# Redesigning a minibinder against archease

The target is archease from Candidatus Bathyarchaeota archaeon.

Target sequence: MPKDPERGYKFLEHTSDAYVEAWAPTFEEAFVESANAFYQTMLSLENVQPKREEQIQVVGHDEKELLFNWLETLLLRFDIDGMAYSTFRINPISRRTPPLKLRATIGGEAYSREKHGAKVEIKGITYHLMTIDKHANRVTIRFILDL

Starting binder: EITLYDVYISEEKGYNVLMLGDIENSFYFVYRDFEKDVKIVIKRRGDEYYVFMRKKSEKKLIKITKEQYDELLELAKEGKLSEDEVKEIVKKNQ

Co-folded model of the target and the binder:
Amino acid sequence: MPKDPERGYKFLEHTSDAYVEAWAPTFEEAFVESANAFYQTMLSLENVQPKREEQIQVVGHDEKELLFNWLETLLLRFDIDGMAYSTFRINPISRRTPPLKLRATIGGEAYSREKHGAKVEIKGITYHLMTIDKHANRVTIRFILDL
Amino acid sequence: EITLYDVYISEEKGYNVLMLGDIENSFYFVYRDFEKDVKIVIKRRGDEYYVFMRKKSEKKLIKITKEQYDELLELAKEGKLSEDEVKEIVKKNQ
């Protein structure tokens, strides 16, 4: 049996920040795994219930900017609006000429330290060491979360 | 419909992202200075306006007037927004 699941994420070794590797069969699914890793850095994602849904649109001039803005949107919702999300449904993304547009339905609830825990704080998303590698049936992304 | 603003001040400085995507259709305009490790977010939700500022682990969310919102947004679009400008503009309200 293969040791690696077809989709998932893991934290790579880094001295001071969270270095994430997320993978999935498709580009959109890899973005979902990046969101899972994002929340698991800060809180116990298994305790986040999708009590309400909202639709978001994220734009990027290339795939890395799209990933950056995707994660930045999640961070803004957390820091400013006190929301944490656990479900992500991303519509197929056009990969033609810029701007790229991502439309998603995300489900979550108000963050509560008592319910969801508090692991580490994310200060920001960075482009440092950000990569997107596409293979036959696998997209692998890597990025650093500034702690 | 959601509209995003991307304003690049320089390759070494901040960028701005305006995102809409909550239940009440909030607009965010993000300005980030990587050298000073400061993030400033200018937010509108309906007739309510806010500025959020993060410096390292310190966070502050301040309700502001439409005039302050317009002034901050103009500075951000011109790449001239800073922590000092936010403090100066917000100070005028109180």
């Amino acid at each position: 049996m293969p040791k690696d699941p077809e989709r998932g994420y893991k934290f790579l070794e880094h001295t001071s920040d969270a270095y994430v590797e997320a993978w999935a069969p498709t580009f959109e699914e890899a973005f979902v795994e990046s969101a899972n890793a994002f929340y698991q850095t800060m809180l116990s994602l298994e305790n986040v219930q999708p009590k309400r849904e909202e639709q978001i649109q994220v734009v990027g001039h290339d795939e890395k900017e799209l990933l950056f803005n995707w994660l930045e949107t999640l961070l803004l919702r957390f820091d400013i609006d006190g929301m944490a999300y656990s479900t992500f449904r991303i519509n197929p993304i056009s990969r033609r000429t810029p701007p790229l547009k991502l439309r998603a339905t995300i489900g979550g609830e108000a963050y509560s330290r008592e319910k969801h825990g508090a692991k580490v704080e994310i200060k920001g998303i960075t482009y440092h060491l950000m990569t997107i590698d596409k293979h036959a049936n696998r997209v692998t992304i890597r990025f650093i979360l500034d702690l | 419909e959601i509209t995003l603003y991307d304003v690049y001040i320089s390759e070494e400085k901040g960028y701005n992202v305006l995102m809409l995507g909550d239940i009440e259709n909030s607009f965010y305009f993000v300005y980030r200075d990587f050298e000073k490790d400061v993030k400033i977010v200018i937010k509108r939700r309906g007739d309510e306006y806010y500025v959020f500022m993060r410096k390292k682990s310190e966070k502050k969310l301040i309700k502001i007037t439409k005039e302050q919102y317009d002034e901050l947004l103009e500075l951000a679009k011109e790449g001239k927004l800073s922590e000092d400008e936010v403090k100066e503009i917000v100070k005028k309200n109180q």

All structures and binding outcomes here are computed predictions, not measurements.

## The binder's second strand and adjoining loop

Predicted consequence of p.Leu20Phe + p.Asp37Leu: binding is roughly preserved, and the starting binder remains the baseline. Binder Leu20 has no steady contact, and Phe20 only grazes target Val58 and Thr73. Leu37 gives up the aspartate's salt bridge to target Lys123 but also removes a like charge near target Asp146, so those effects may cancel.

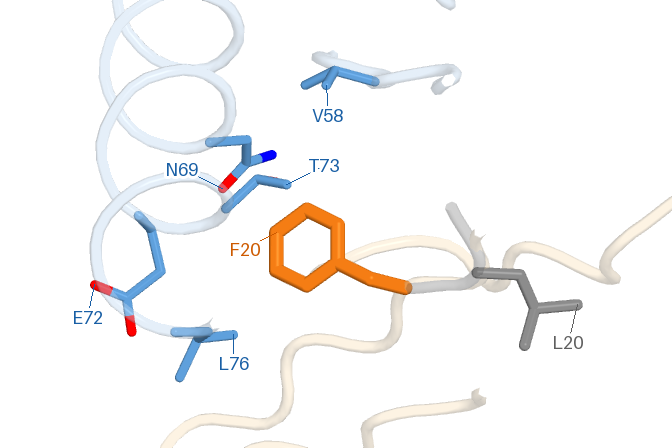
The p.Leu20Phe change near target Val58 and Thr73, with the old side chain gray, the new one orange and target residues blue. In every panel, a dashed line is a polar contact in that particular model; the text follows the consensus of the predictions, so the two can differ.

Predicted binding, given p.Asp22Pro + p.Ser26Asp, rises, and this design becomes the baseline. The salt bridge to target Arg77 passes from binder Asp22 to Asp26, despite nearby target Asp81, while Pro22 lightly brushes target Gln55 to Gln57. Binder Ile23 now packs against target Thr73 and Arg77, and binder Glu24 hydrogen-bonds to the target's Gln55 backbone. Proline may steady the loop, but neither change is tested alone.

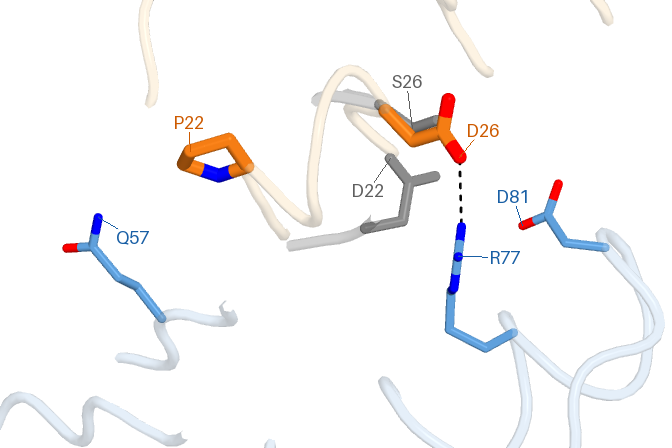
The p.Asp22Pro + p.Ser26Asp changes with target Gln57, Arg77 and Asp81.

As for p.Leu18Asn, the binder ends up binding better in the prediction, and the change is kept. Leucine merely rests against target Asn69, whereas asparagine hydrogen-bonds to it. An amide, able to donate and accept hydrogen bonds, probably suits this polar partner better than a hydrocarbon does.

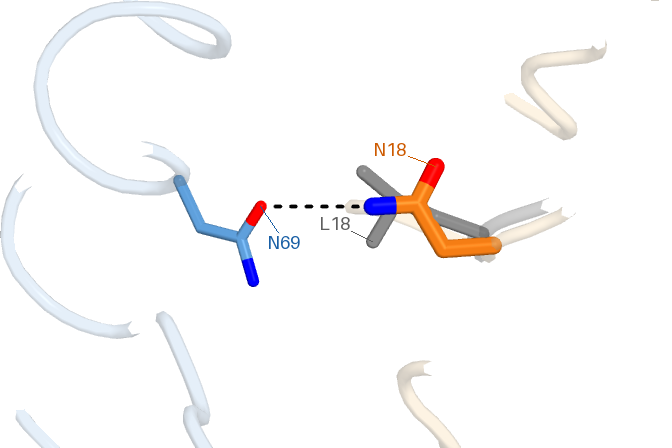
The p.Leu18Asn change beside target Asn69.

## Charged and polar contacts

Modelling p.Arg54Gln on the target: a probable wash, so the baseline stands. On the binder's fifth strand, glutamine loses arginine's salt bridges to target Asp79 and Glu121 but keeps a hydrogen bond to the target's Lys123 backbone. Binder Lys59 gains packing against target Asp79, which may cushion the loss.

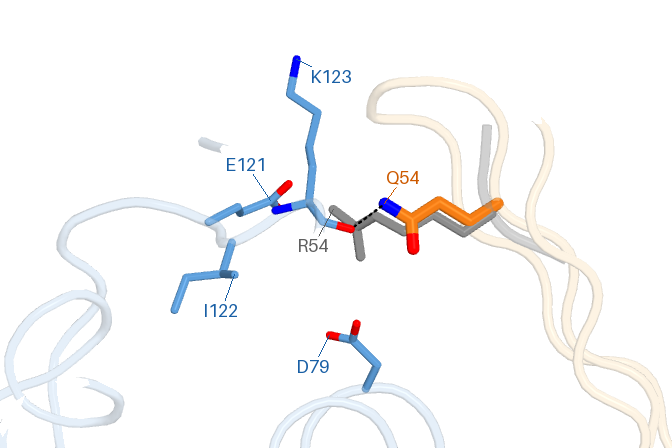
The p.Arg54Gln change with target Asp79, Glu121 and Lys123.

For the binder in complex with the target, p.Lys39Trp + p.Arg45Pro is predicted to reduce affinity sharply and is set aside. Trp39 lies against target Phe68 and Glu72 but cannot replace lysine's salt bridge to the latter. Pro45 loses arginine's bridge to target Asp81, and the binder adopts a different pose. Both changes sit in the fourth strand, which proline, lacking a backbone NH, may also distort.

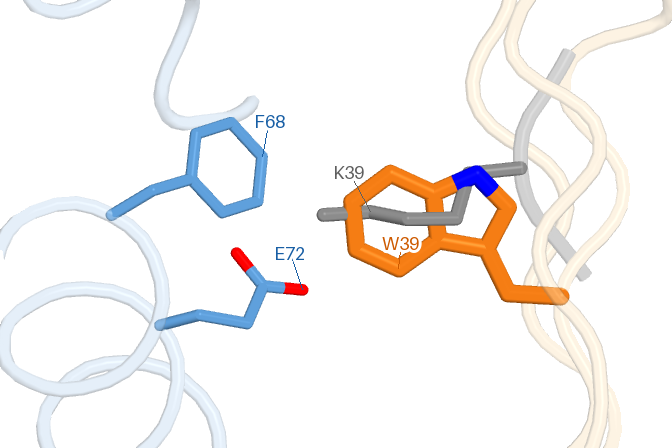
The p.Lys39Trp change with target Phe68 and Glu72.

Annotation for the binder: p.Asn18Lys + p.Glu24Arg is predicted to make it bind far worse, so neither change is kept. Lys18 loses the hydrogen bond to target Asn69. Arg24 loses the loop's packing against target Glu54 and its hydrogen bonding to the target's Gln55 backbone. The pose shifts, and the baseline's backbone bond between binder Pro22 and target Gln57 disappears. Neither long, positive side chain finds a steady partner.

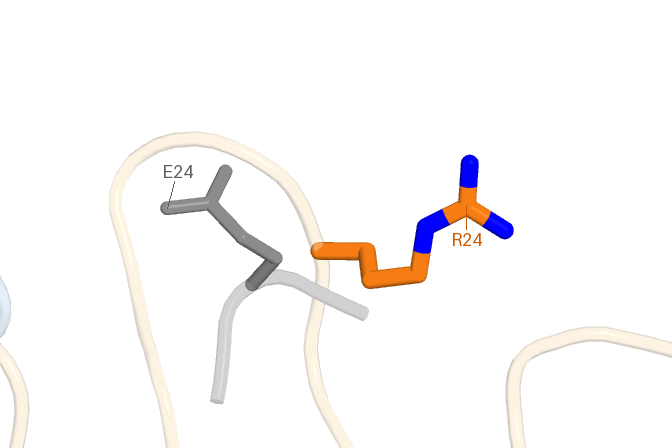
The p.Glu24Arg change, with no target residue near enough to be drawn.

## Facing the target helix around Leu76

Predicted consequence of p.Leu20Phe + p.Tyr28Pro: greatly weakened binding, leaving the baseline in place. Tyr28, on the binder's third strand, packs against target Leu76 and Ile80 and hydrogen-bonds to target Arg77 and Asp81. Proline does none of this. The binder shifts, and its residue 20 moves from target Asn69 and Glu72 to Gln57. Since Phe20 is tolerated in an earlier pairing, proline is the likelier cause.

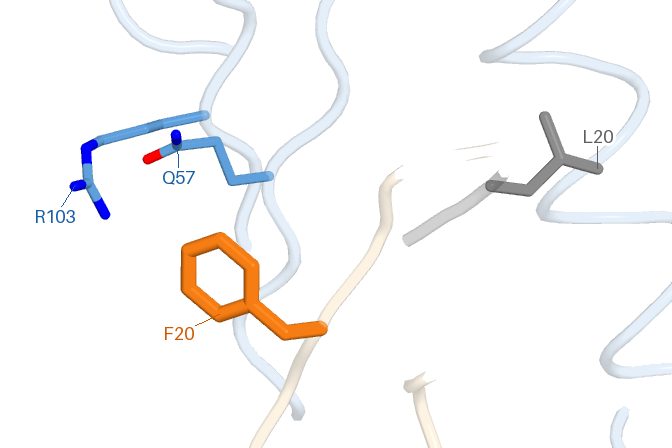
The p.Leu20Phe change with target Gln57 and Arg103.

Computed binding, given p.Tyr28Phe alone, drops steeply, and the baseline keeps tyrosine. The ring still packs against target Leu76 and Ile80, but the hydrogen bonds to target Arg77 and Asp81 vanish. More distant links go too, including binder Asn18 to target Asn69 and binder Arg32 to target Glu72. Only a hydroxyl is removed, which suggests that it helps position the wider interface.

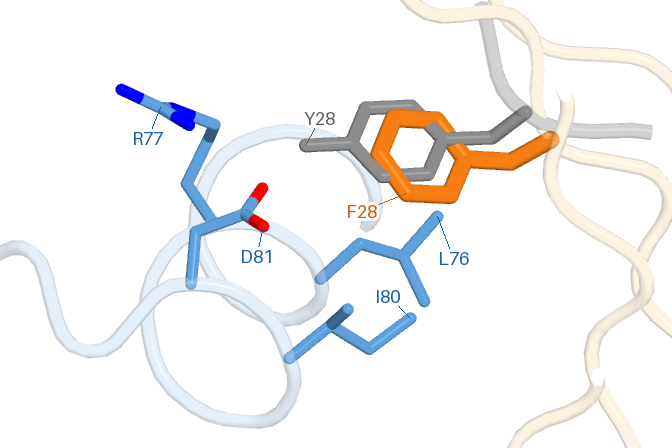
The p.Tyr28Phe change with target Leu76, Arg77, Ile80 and Asp81.

As for p.Tyr28His + p.Ser57Tyr, the binder ends up with worse predicted binding, and the pair is discarded. His28 retains target Leu76 but loses Ile80 and the hydrogen bonds, plausibly because it is too short. In a binder loop, Tyr57 packs against target Glu121 and Lys123, which serine only skims. That gain may soften the loss, though the design cannot separate the effects.

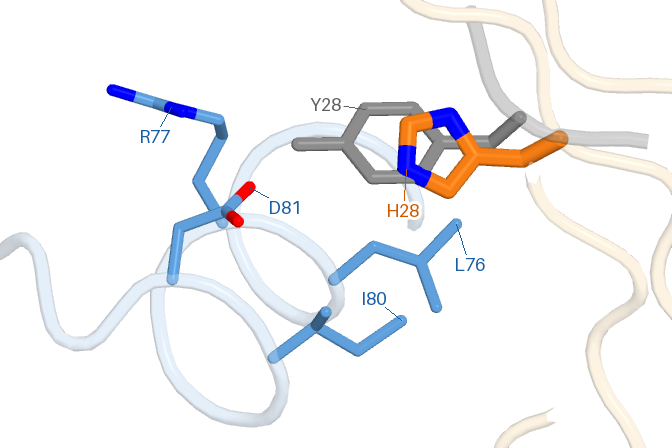
The p.Tyr28His change with target Leu76, Arg77, Ile80 and Asp81.

## The binder's N-terminal stretch and the loop near target Glu121

Modelling p.Ile9Lys + p.Lys56Asp on the target: a probable improvement, adopted as the baseline. Ile9, on the binder's first strand, has no steady contact, while Lys9 forms a salt bridge with target Glu65. Binder residue 56 stays peripheral, brushing target Lys123 before and Glu121 after. Binder Tyr5 also settles against target Val59 and Pro99. The new charge pair is a plausible explanation, but the result belongs to both changes.

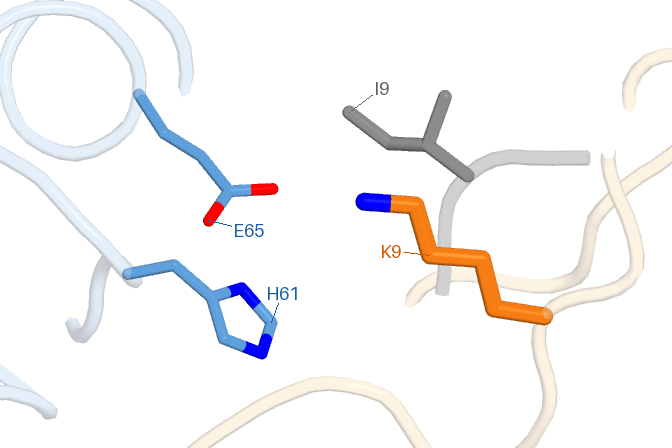
The p.Ile9Lys change with target His61 and Glu65.

In the modelled complex, the p.Val7Pro + p.Ser57Asp variant is affinity-reducing and is not carried forward. Pro7 gains packing against target Tyr127, but Asp57 loses serine's hydrogen bond to target Glu121, perhaps through charge repulsion. The pose shifts, undoing binder Tyr5's packing and binder Lys9's salt bridge.

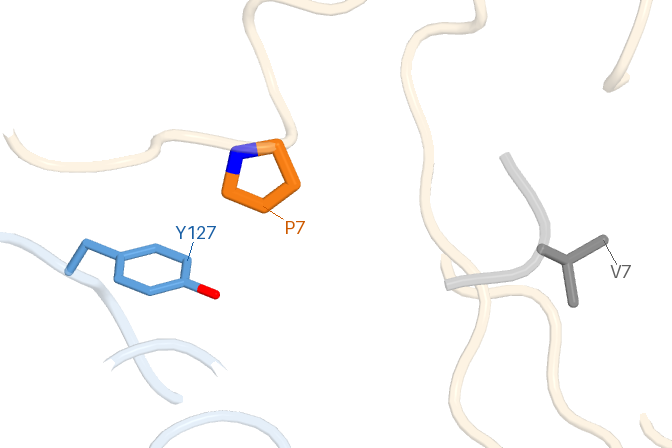
The p.Val7Pro change beside target Tyr127.

## The binder's sheet over target Ile80 and Asp81

Annotation for the updated baseline: p.Tyr28Phe makes its predicted binding far worse, and tyrosine again stays. Phe28 packs against target Leu76, Arg77 and Ile80, but the hydrogen bonds to target Arg77 and Asp81 are gone. The same result on a different baseline strengthens the inference that the hydroxyl matters.

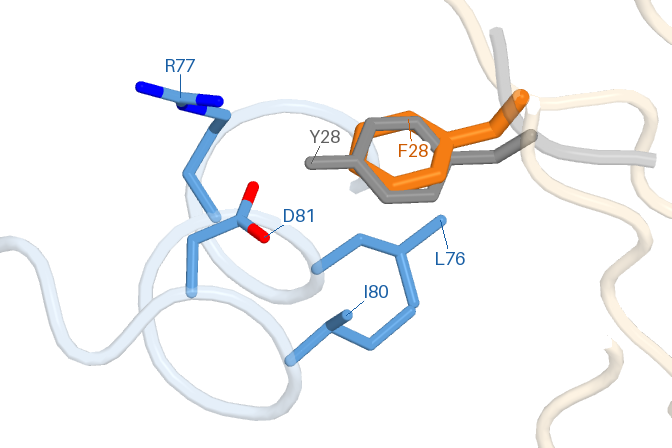
The p.Tyr28Phe change among target Leu76, Arg77, Ile80 and Asp81.

Expected consequence of p.Val41Ala + p.Gly79Phe: weakened binding, with the baseline unchanged. Val41, on the binder's fourth strand, sits against target Leu76 and Ile80, which the smaller alanine hardly reaches. Lost hydrophobic packing is a likely cause. Binder loop residue 79 has no steady target contact in either form, so contacts cannot reveal its share.

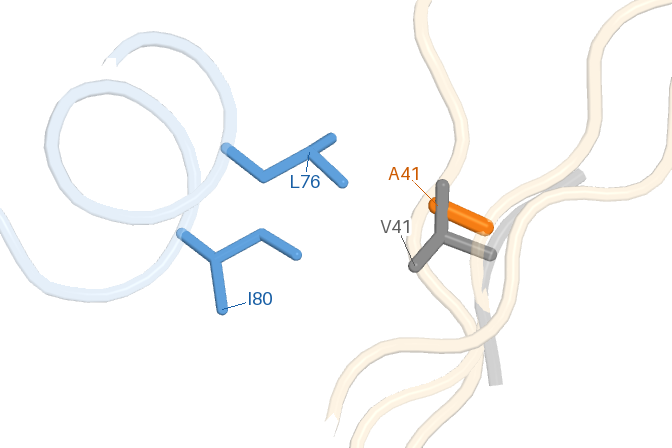
The p.Val41Ala change with target Leu76 and Ile80.

Predicted binding, given p.Lys43Asn + p.Phe52Thr, drops sharply, and both changes are left behind. Binder Lys43 forms a salt bridge with target Asp81, and binder Phe52, on the next strand, covers target Asp79 and Ile80. Their shorter replacements only graze Ile80. A charge pair and a packing surface go together, so either loss could dominate.

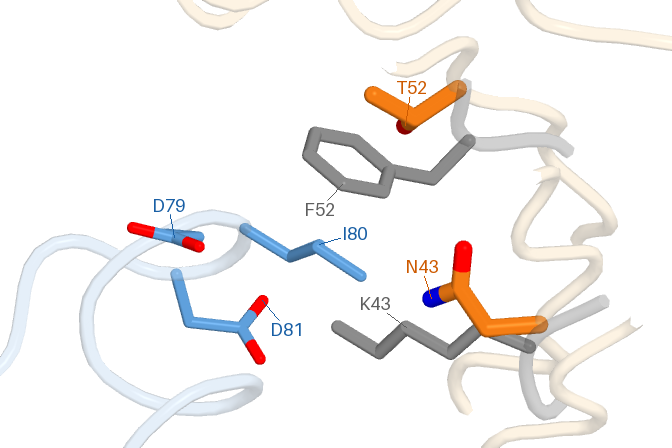
The p.Lys43Asn + p.Phe52Thr changes with target Asp79, Ile80 and Asp81.

As for p.Tyr28Asp, the binder is predicted to end up binding far worse, and the baseline holds. Asp28 still touches target Leu76 but loses Ile80 and tyrosine's hydrogen bonds. The pose shifts, and binder Tyr5 and Lys9 lose their partners. Aspartate probably lacks the necessary reach and bulk, and target Asp81 may repel it.

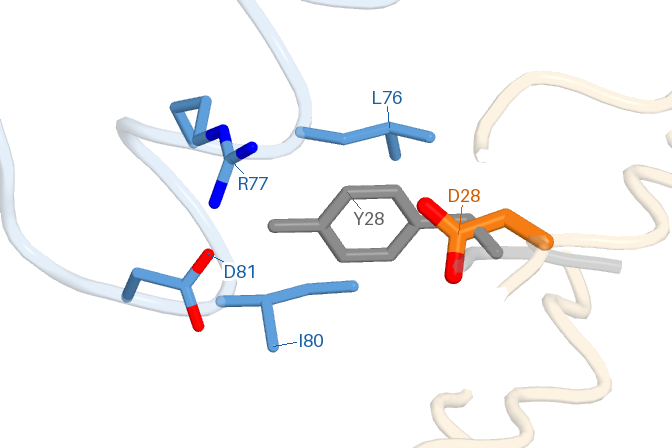
The p.Tyr28Asp change with target Leu76, Arg77, Ile80 and Asp81.

## The whole interface

The best design carries p.Ile9Lys + p.Leu18Asn + p.Asp22Pro + p.Ser26Asp + p.Lys56Asp. It is predicted to bind far better than the starting binder, and its interface is modelled with confidence.

Final binder: EITLYDVYKSEEKGYNVNMLGPIENDFYFVYRDFEKDVKIVIKRRGDEYYVFMRKDSEKKLIKITKEQYDELLELAKEGKLSEDEVKEIVKKNQ

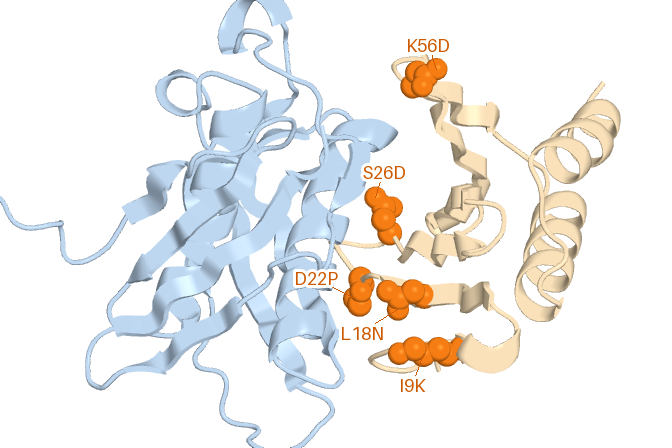
The final complex, with the target pale blue, the binder pale orange and side chains that differ from the start as orange spheres.

The predictions favor a binder that covers target Leu76 and Ile80 with hydrophobic side chains while meeting neighbouring Arg77 and Asp81 with polar ones. Binder Tyr28 does both, and every design replacing it fares worse, even with phenylalanine. Paired changes also support keeping the binder's hydrophobic bulk at Val41 and Phe52 and its positive charge at Lys39, Lys43 and Arg45, opposite target Glu72 and Asp81.

Around that centre, the predictions favor an amide at binder position 18 for target Asn69. With less certainty about individual changes, they favor binder Lys9 opposite target Glu65, and a binder loop with Pro22, Glu24 and Asp26 that follows the target's Gln55 to Gln57 backbone and reaches its Arg77. Not every salt bridge appears essential, since binder position 54 tolerates glutamine.

The changes to avoid, on these predictions, are shrinking the central side chains, putting proline in the contacting strands and giving up established polar contacts for added packing.